The target was the large subunit of nitrite reductase (NAD(P)H) from Enterobacterales.

Target sequence: MRLVIIGNGMAATRLIASLTERAPGRFAITVIGDEPEHAYNRIQLSPVLGGEKQAATLRLQDDDWYHQRGVTVLRGEKAIAVDRVRREVHTRHQTLRWDELVFATGSQPFVPPIPGLEAPHVFTFRTLEDTRAILATDGPSVVLGGGVLGVEAAAALARNGDNVTLVHRGPWLMDQQLDQQAGLLLEEAAGGARRSLRTLHRDRSRGDRLRHVA

Starting binder: QELEDEIYVIRFDKNGSLEEAIDEVLEIVAEFLLKSHKSTIITINESDDDDDDDDGFIFYIYIYKLHNKKKR

Backbone model:
């Protein structure tokens, strides 16, 4: 039975492992990833941004892992169309037939509709390519988003010596306060940088980045 | 013969690490694929939801079974 997986990230890697352990030989698996990278641990992009880890250390599996499982991996290849009637996935280079199809491509970053966010110095933070692009720039940074990923990105940039302001959208930064444990870890990580992170009340209309939450 | 589309939606929110969330979500998907005898399209969406409750991850799993509507 032919299984095609679109997306070659953590989710795809976990699915392949589960299927090949539980029912070896049941599926002829092909996985397609548009990034040229091997599947990597996306959670560790913040340490790469902060200079704590090299991008190469994030790789989840090598080619032998897929070969031992009989899995075909197509990296740097984008699925451009799906034909449900013919049960085909089309890329620029080939057509793959499937009996089961899985999309595991992840989410698109949300970019709020604020004027100026189209500028070339505005980045999302989802991929190794994003991480490299951010690291190739200089100057003060503004991080939009106060969820865990936004806070981690701000802390990583601060550890890397950047001048960083965190702007976050929500009733409070992490609901008025960070979890006690998370807050202490964040301050310890940022304490080695030249500047500390500040908790900010989110206010799109004012953009006030300097208000402290006591 | 005509089968109804079955849309199976699993919302899986936060708790610990992204690795644990992925493991749980993909075990559900793997179990469905192992029980399926018919062509299926499964979409796994991770919500970009840093605006909600500040932690964790939300996944939506959409499962579509292909069917022939007009014959039966």
């Amino acid at each position: 039975m032919r299984l095609v997986i679109i997306g070659n990230g953590m989710a795809a890697t976990r699915l392949i492992a589960s299927l090949t352990e539980r029912a070896p030989g049941r599926f002829a698996i092909t996985v397609i990833g548009d990034e040229p990278e091997h599947a990597y641990n996306r959670i560790q992009l913040s340490p790469v941004l902060g200079g704590e880890k090299q991008a190469a250390t994030l790789r989840l599996q090598d080619d032998d892992w897929y070969h031992q499982r009989g899995v075909t991996v197509l990296r740097g290849e984008k699925a451009i169309a799906v034909d449900r009637v013919r049960r085909e996935v089309h890329t620029r280079h080939q057509t793959l037939r499937w009996d089961e199809l899985v999309f595991a491509t992840g989410s698109q970053p949300f970019v709020p509709p604020i004027p100026g966010l189209e500028a070339p110095h505005v980045f999302t933070f989802r991929t190794l390519e994003d991480t490299r692009a951010i690291l190739a720039t200089d100057g003060p940074s503004v991080v939009l988003g106060g969820g865990v990923l936004g806070v981690e990105a701000a802390a990583a940039l601060a550890r890397n010596g950047d001048n960083v302001t965190l702007v976050h959208r929500g009733p409070w930064l992490m609901d008025q306060q960070l979890d006690q444990q998370a807050g202490l870890l964040l301050e310890e990580a940022a304490g080695g940088a030249r500047r500390s992170l500040r908790t900010l009340h989110r206010d799109r209309s004012r953009g006030d980045r300097l208000r402290h939450v006591a | 013969q005509e089968l109804e589309d079955e849309i199976y939606v699993i919302r899986f929110d936060k708790n610990g690490s992204l690795e644990e969330a992925i493991d749980e979500v993909l075990e559900i998907v793997a179990e469905f694929l192992l029980k399926s005898h018919k062509s299926t399209i499964i979409t796994i969406n991770e919500s970009d939801d840093d605006d909600d409750d500040d932690d964790g991850f939300i996944f939506y799993i959409y499962i579509y079974k292909l069917h022939n509507k007009k014959k039966r």

All structures and outcomes here came from computational predictions, not from measurements of affinity.

## Design 1

E31D + I42Y was expected to reduce affinity relative to the start, and no reliable complex emerged. Binder Glu31 had only grazed target Arg22, whereas binder Ile42 had formed backbone hydrogen bonds with target Leu101 and Phe103. A bulky tyrosine may have disturbed that strand pairing, though it was not tested alone.

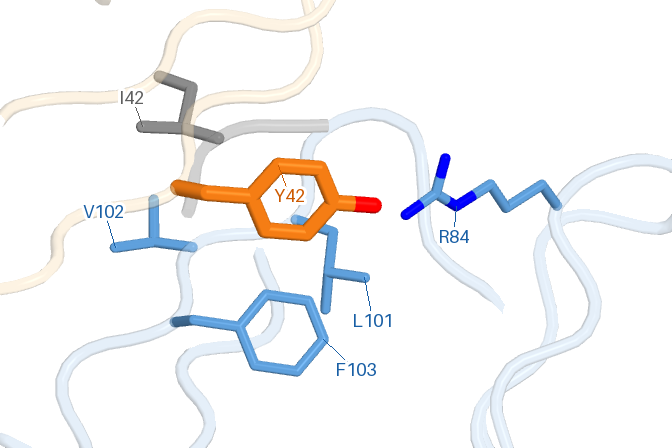
Binder I42Y, with the old side chain gray, the new one orange and target Arg84, Leu101, Val102 and Phe103 blue. Throughout, dashed lines are the polar contacts of just the one model drawn; the text goes by what most predictions agree on, which may be fewer bonds.

## Design 2

L18F + E46I left predicted binding about the same, so the start remained the running best. In a shifted pose, binder Phe18 kept leucine's contact with target Ile43 and also reached Met10, while binder Ile46 lost glutamate's salt bridge to target Arg42 and the backbone hydrogen bond to Ser107. Extra packing may have offset the polar losses.

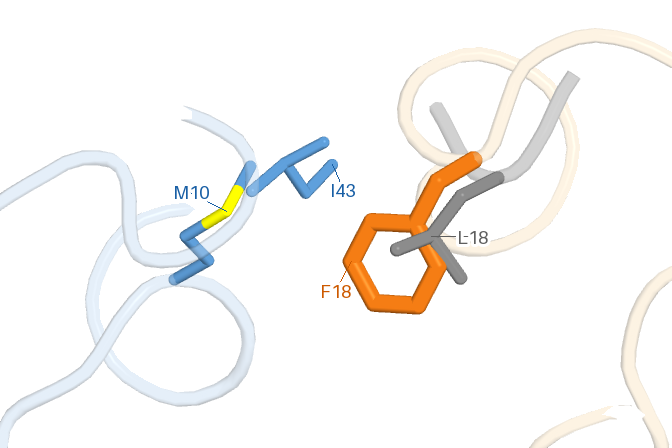
L18F beside target Met10 and Ile43, with the old binder laid onto the new pose.

## Design 3

With T40D + D50N, predicted binding was weaker, and the binder could not be placed reliably. Its Thr40 had hydrogen-bonded to target Glu100 and paired with the Leu101 backbone; its Asp50 had been peripheral. Repulsion between the new aspartate and target Glu100 was one plausible cause.

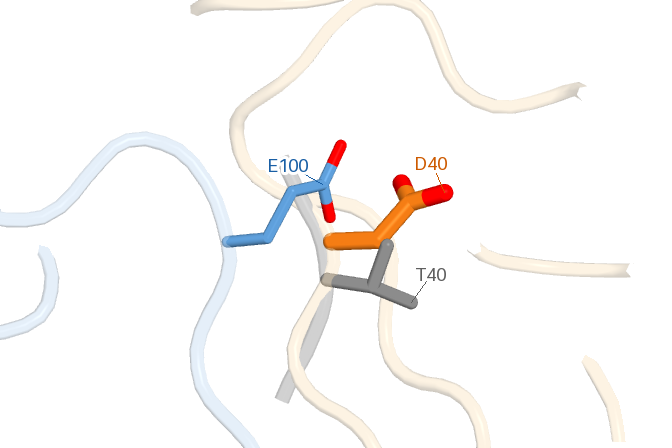
T40D beside target Glu100.

## Design 4

E19M + D51V also weakened predicted binding, leaving the pose uncertain. On the binder's helix, Glu19 had hydrogen-bonded to target Asn41, a role methionine fills poorly. In a binder loop, Asp51 had rested against target Arg169, whose charge valine cannot complement. Either change could have mattered.

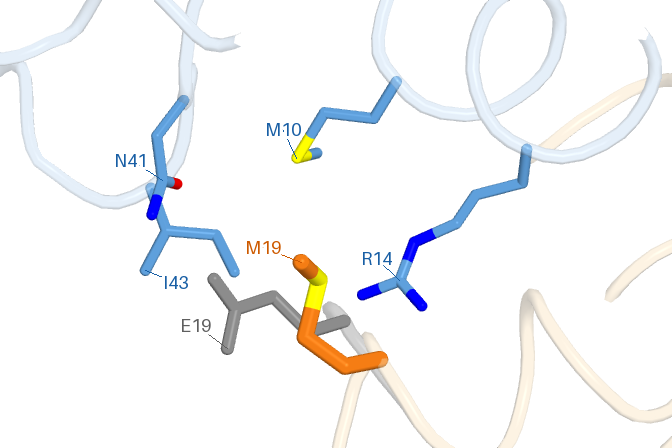
E19M with target Met10, Arg14, Asn41 and Ile43.

## Design 5

L34D + I42A was expected to reduce affinity sharply, and gave no dependable structure. Binder Leu34 had lain against target Leu19 and Arg22, so aspartate probably brought charge into nonpolar packing. Alanine, a poorer strand former than isoleucine, may also have loosened the pairing at binder position 42.

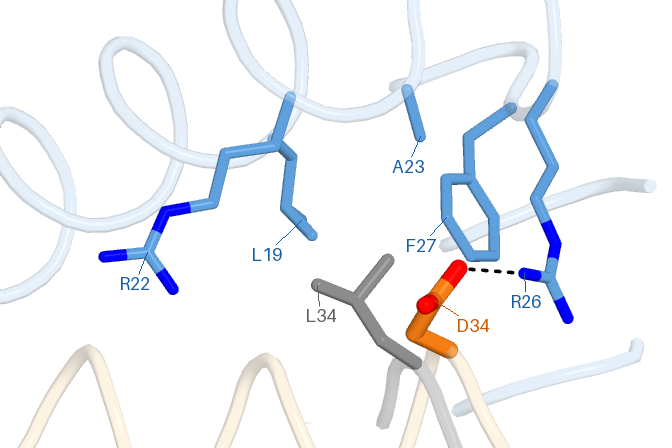
L34D among target Leu19, Arg22, Ala23, Arg26 and Phe27.

## Design 6

Predicted binding was weaker for L18V + T43I, with no convincing pose. Binder Leu18 had touched target Ile43 from the helix, and binder Thr43 had met target Phe103 from the pairing strand. Valine may have been too short or isoleucine too bulky. The start was still the running best.

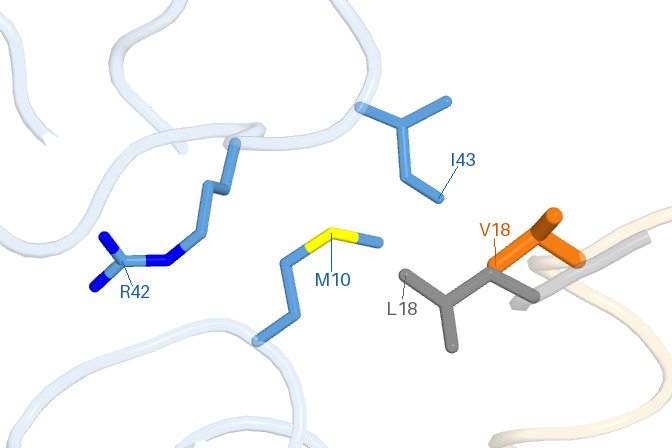
L18V near target Met10, Arg42 and Ile43.

## Design 7

I22Y + S39N was expected to enhance affinity and became the running best. On the binder's helix, Tyr22 retained packing against target Met10 and Ala11, gave up Arg14 and hydrogen-bonded to Arg42, fitting a ring with a polar tip. Binder Asn39 kept serine's hydrogen bond to target Arg87, packed against that arginine and paired with the target Asp99 backbone, apparently extending the strand pairing.

The pose shifted, and binder Leu33 and Lys38 gained contact with target Val102 and Asp99, respectively. Neither substitution could be credited alone.

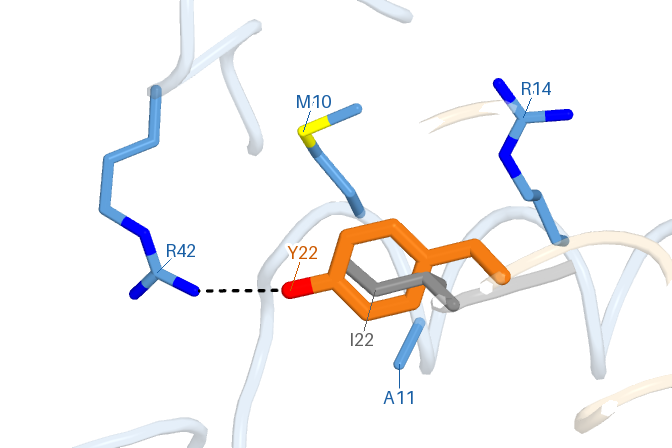
I22Y with target Met10, Ala11, Arg14 and Arg42.

## Design 8

I42T + Y64G made predicted binding far weaker, and no trustworthy complex resulted. Threonine kept isoleucine's branching in the binder's pairing strand but added polarity. Binder Tyr64, on another strand, had no persistent target contact, so any harm from glycine may have come through the binder's own fold.

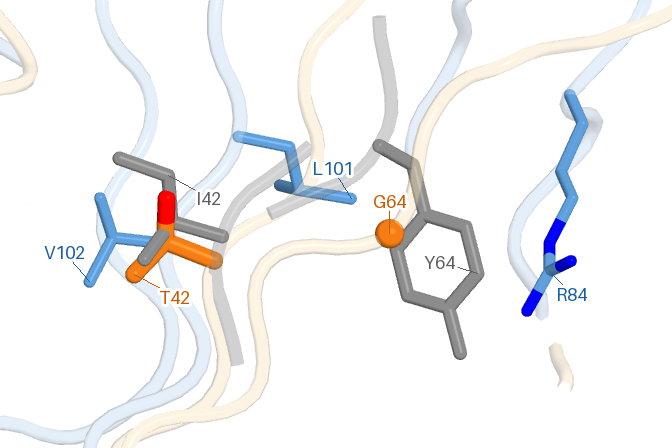
I42T + Y64G with target Arg84, Leu101 and Val102.

## Design 9

With K38G + S47I, predicted binding was stronger, and both substitutions were carried forward. In the loop before the binder's pairing strand, Gly38 exchanged lysine's packing against target Asp99 for a backbone hydrogen bond to Glu100, perhaps helped by glycine's flexibility. The pose moved, and binder Leu66 reached target Arg87. Binder position 47 made no lasting contact either way, although isoleucine could have stabilized its strand.

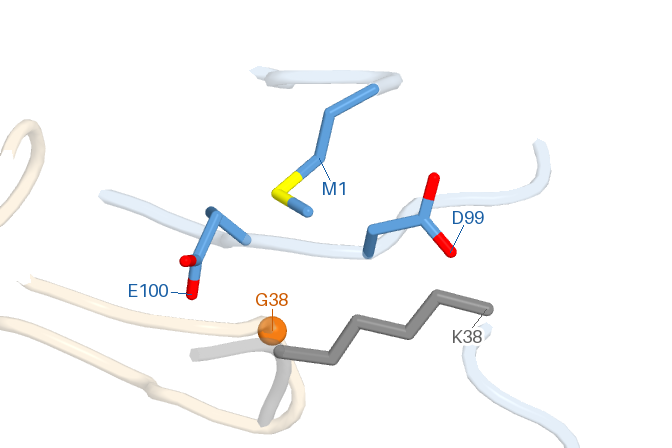
K38G near target Met1, Asp99 and Glu100.

## Design 10

D49K + N68R strengthened predicted binding, giving a new running best. Binder strand residue Asn68 had hydrogen-bonded to target Arg87; the longer Arg68 bonded to the target Val85 backbone instead. In a binder loop, Lys49 lost aspartate's faint contact with target Arg169, and elsewhere binder Leu66 left target Arg87. These exchanges did not clearly explain the gain.

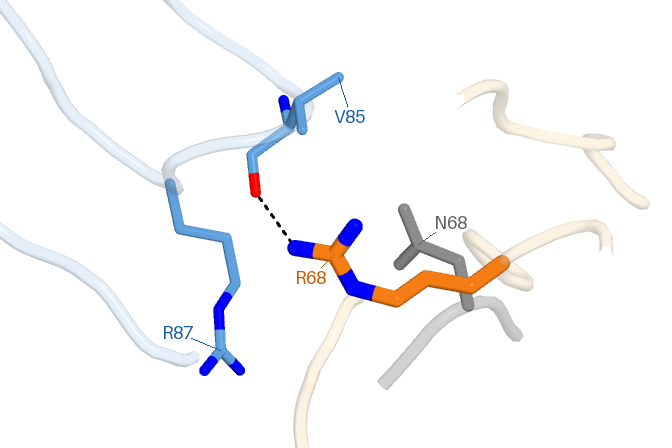
N68R with target Val85 and Arg87.

## Design 11

A30T + K49Q was expected to reduce affinity. Binder Ala30 had fitted against target Leu19, whereas Thr30 met target Ser18 and Arg22, hydrogen-bonding to the serine. As the pose shifted, binder Tyr22 regained a lapsed bond to target Arg42, but binder Asp5, Glu27 and Leu33 lost target Arg84, Ser18 and Val102, respectively. With binder position 49 still unengaged, threonine nudging the helix seemed the likelier cause.

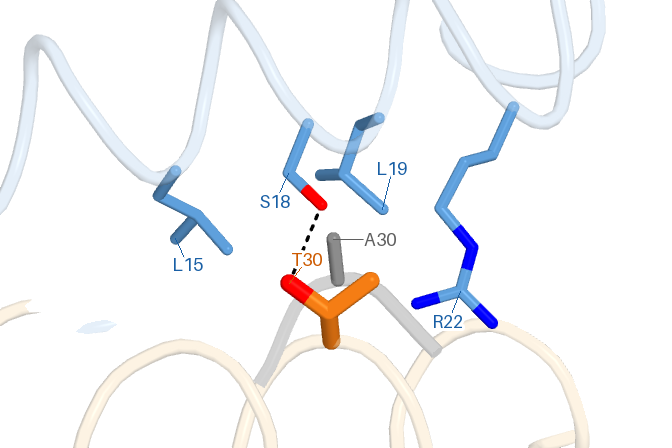
A30T among target Leu15, Ser18, Leu19 and Arg22.

## Design 12

Predicted binding was essentially unchanged by N45E + K49Q, which was not kept. Binder strand position 45 had no stable contact before or after, and binder Gln49 merely brushed target His201 and Arg204. New packing between binder Gln1 and target Val85 brought no evident benefit.

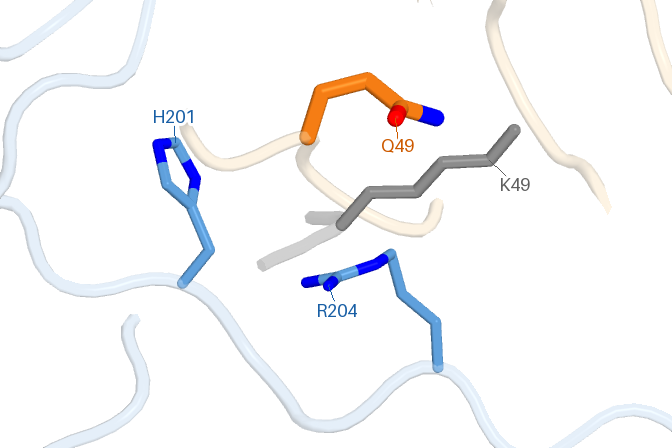
K49Q near target His201 and Arg204.

## Design 13

For L26I + T40S, predicted binding was weaker. Binder Ile26 still met target Ala11, Arg14 and Leu15, and binder Ser40 preserved the bonds to target Glu100 and Leu101. The pose shifted, however: despite new packing by binder Tyr22 and Ile42, the helix lost contacts with target Ser18, Leu19 and Val102. Even conservative changes in shape may have altered its seating.

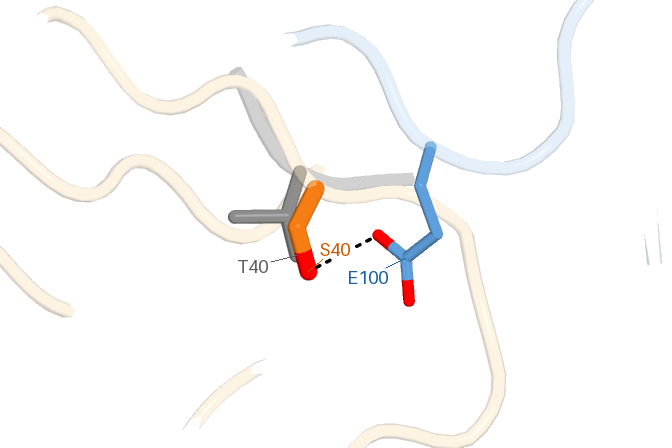
T40S beside target Glu100.

## Design 14

S36Y + H37Y was expected to reduce affinity. In the loop after the binder's helix, Ser36 had hydrogen-bonded to target Glu100, which the tyrosine scarcely contacted. Binder Tyr37 gained packing against target Met1 and Arg26, apparently too little to compensate.

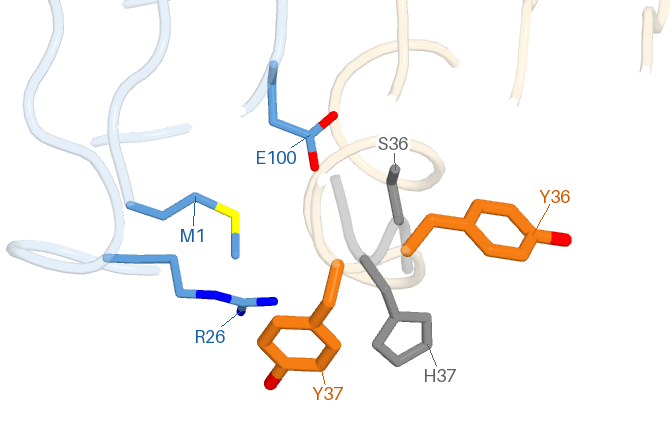
S36Y + H37Y with target Met1, Arg26 and Glu100.

## Design 15

Predicted binding was much weaker with S36E + I42K, and the binder's placement was unresolved. Glutamate replaced a hydrogen-bond partner of target Glu100 with a like charge, while lysine put charge into the strand paired with hydrophobic target Leu101 and Phe103. Both were plausible liabilities.

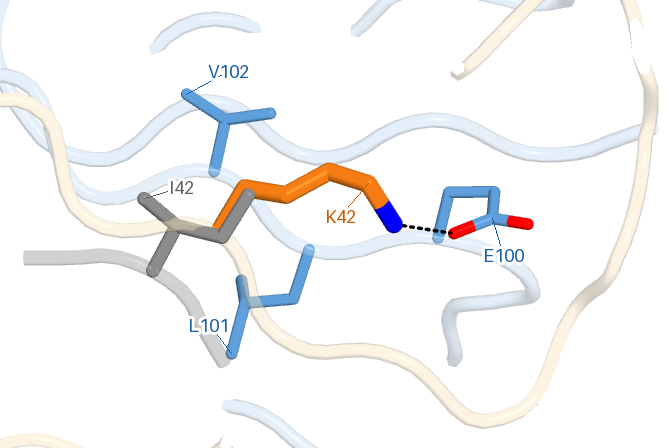
I42K with target Glu100, Leu101 and Val102.

## Design 16

D5G + G38P weakened predicted binding. Glycine removed the salt bridge from the binder's first strand to target Arg84. Binder Pro38, lacking an amide hydrogen, touched target Met1 and lost the backbone bond to Glu100. Binder Thr40 also lost its bonds to target Glu100, and binder Leu66 left target Trp98, suggesting wider disruption.

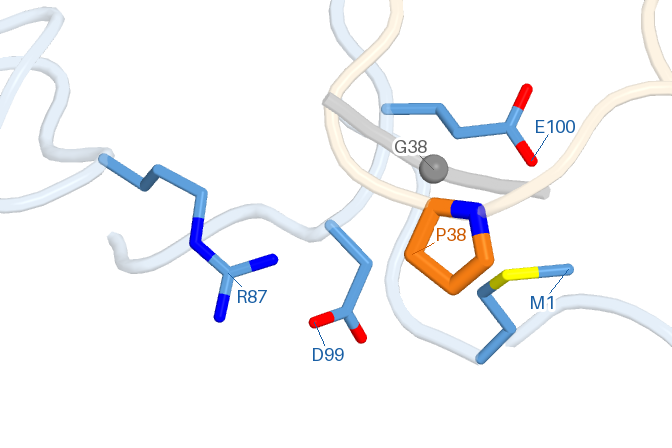
G38P among target Met1, Arg87, Asp99 and Glu100.

## Design 17

L3V + D51N had no appreciable effect on expected affinity and was set aside. Binder Val3 lost leucine's packing against target Arg84 and Val85, and binder Asn51 lost aspartate's contacts with target Gly146 and Gly147. These contacts were perhaps dispensable, or offset by binder Leu66 returning to target Arg87.

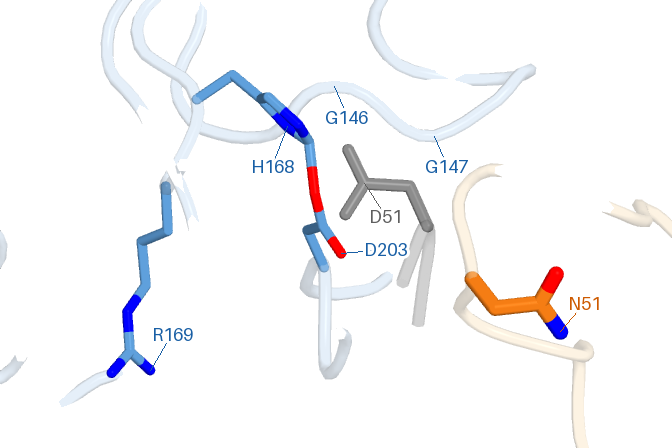
D51N near target Gly146, Gly147 and Arg169.

## Design 18

E31V + G38A was expected to reduce affinity. On the binder's helix, valine removed the salt bridge that Glu31 had by then formed with target Arg22. Binder Ala38 kept the backbone bond to target Glu100 and added packing against Asp99. The lost bridge was the more visible explanation, though loop strain remained possible.

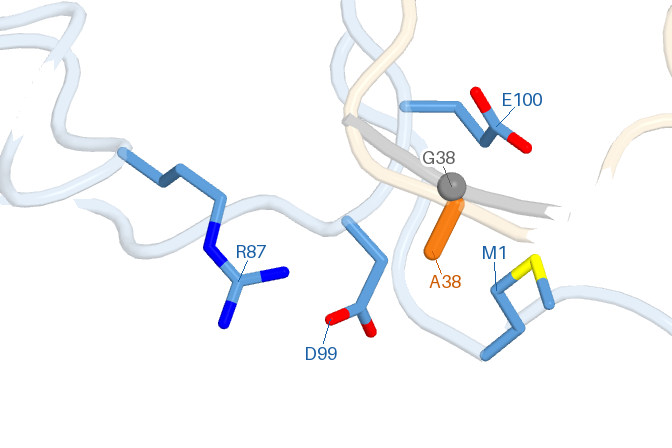
G38A among target Met1, Arg87, Asp99 and Glu100.

## The overall best and what the predictions favored

Design 10 was the overall best, carrying I22Y + K38G + S39N + S47I + D49K + N68R. Its complex was confidently modelled, and its predicted binding was far stronger than the start's.

Final binder: QELEDEIYVIRFDKNGSLEEAYDEVLEIVAEFLLKSHGNTIITINEIDKDDDDDDGFIFYIYIYKLHRKKKR

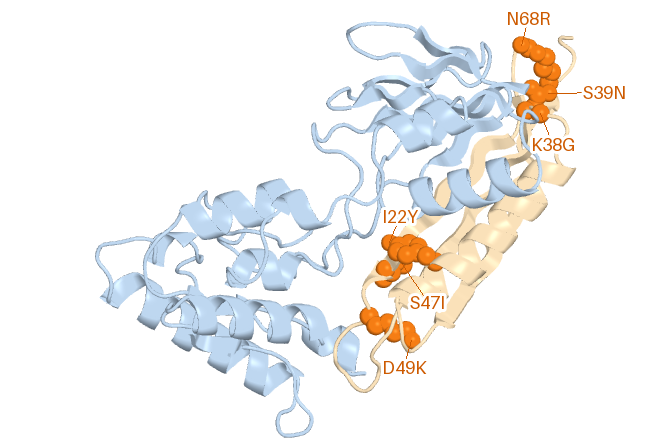
The final complex, with the target pale blue, the binder pale orange and side chains that differ from the start as orange spheres.

The predictions favored a binder helix with a largely nonpolar face (Tyr22, Leu26, Val29, a small Ala30, Leu33 and Leu34) against target Met10, Ala11, Leu15 and Leu19. Alongside it, acidic binder Asp23, Glu27 and Glu31 complemented target Arg14 and Arg22.

They also favored a binder strand, residues 40 to 44, paired with target Leu101 and Phe103 and bearing hydrophobic Ile41 and Ile42. Every design replacing Ile42 fared worse, though each carried another substitution. Around target Glu100, the preferred binder residues were small hydrogen-bonding ones, Ser36, Gly38 through its backbone and Thr40. Nearby, binder Asn39 engaged target Arg87 and Asp99, and binder Asp5 and Arg68 reached target Arg84 and Val85, respectively.

As far as paired substitutions could show, the predictions disfavored acidic or bulky residues facing target Glu100, charge at binder positions 34 and 42, proline at 38, and β-branched replacements along the contacting helix.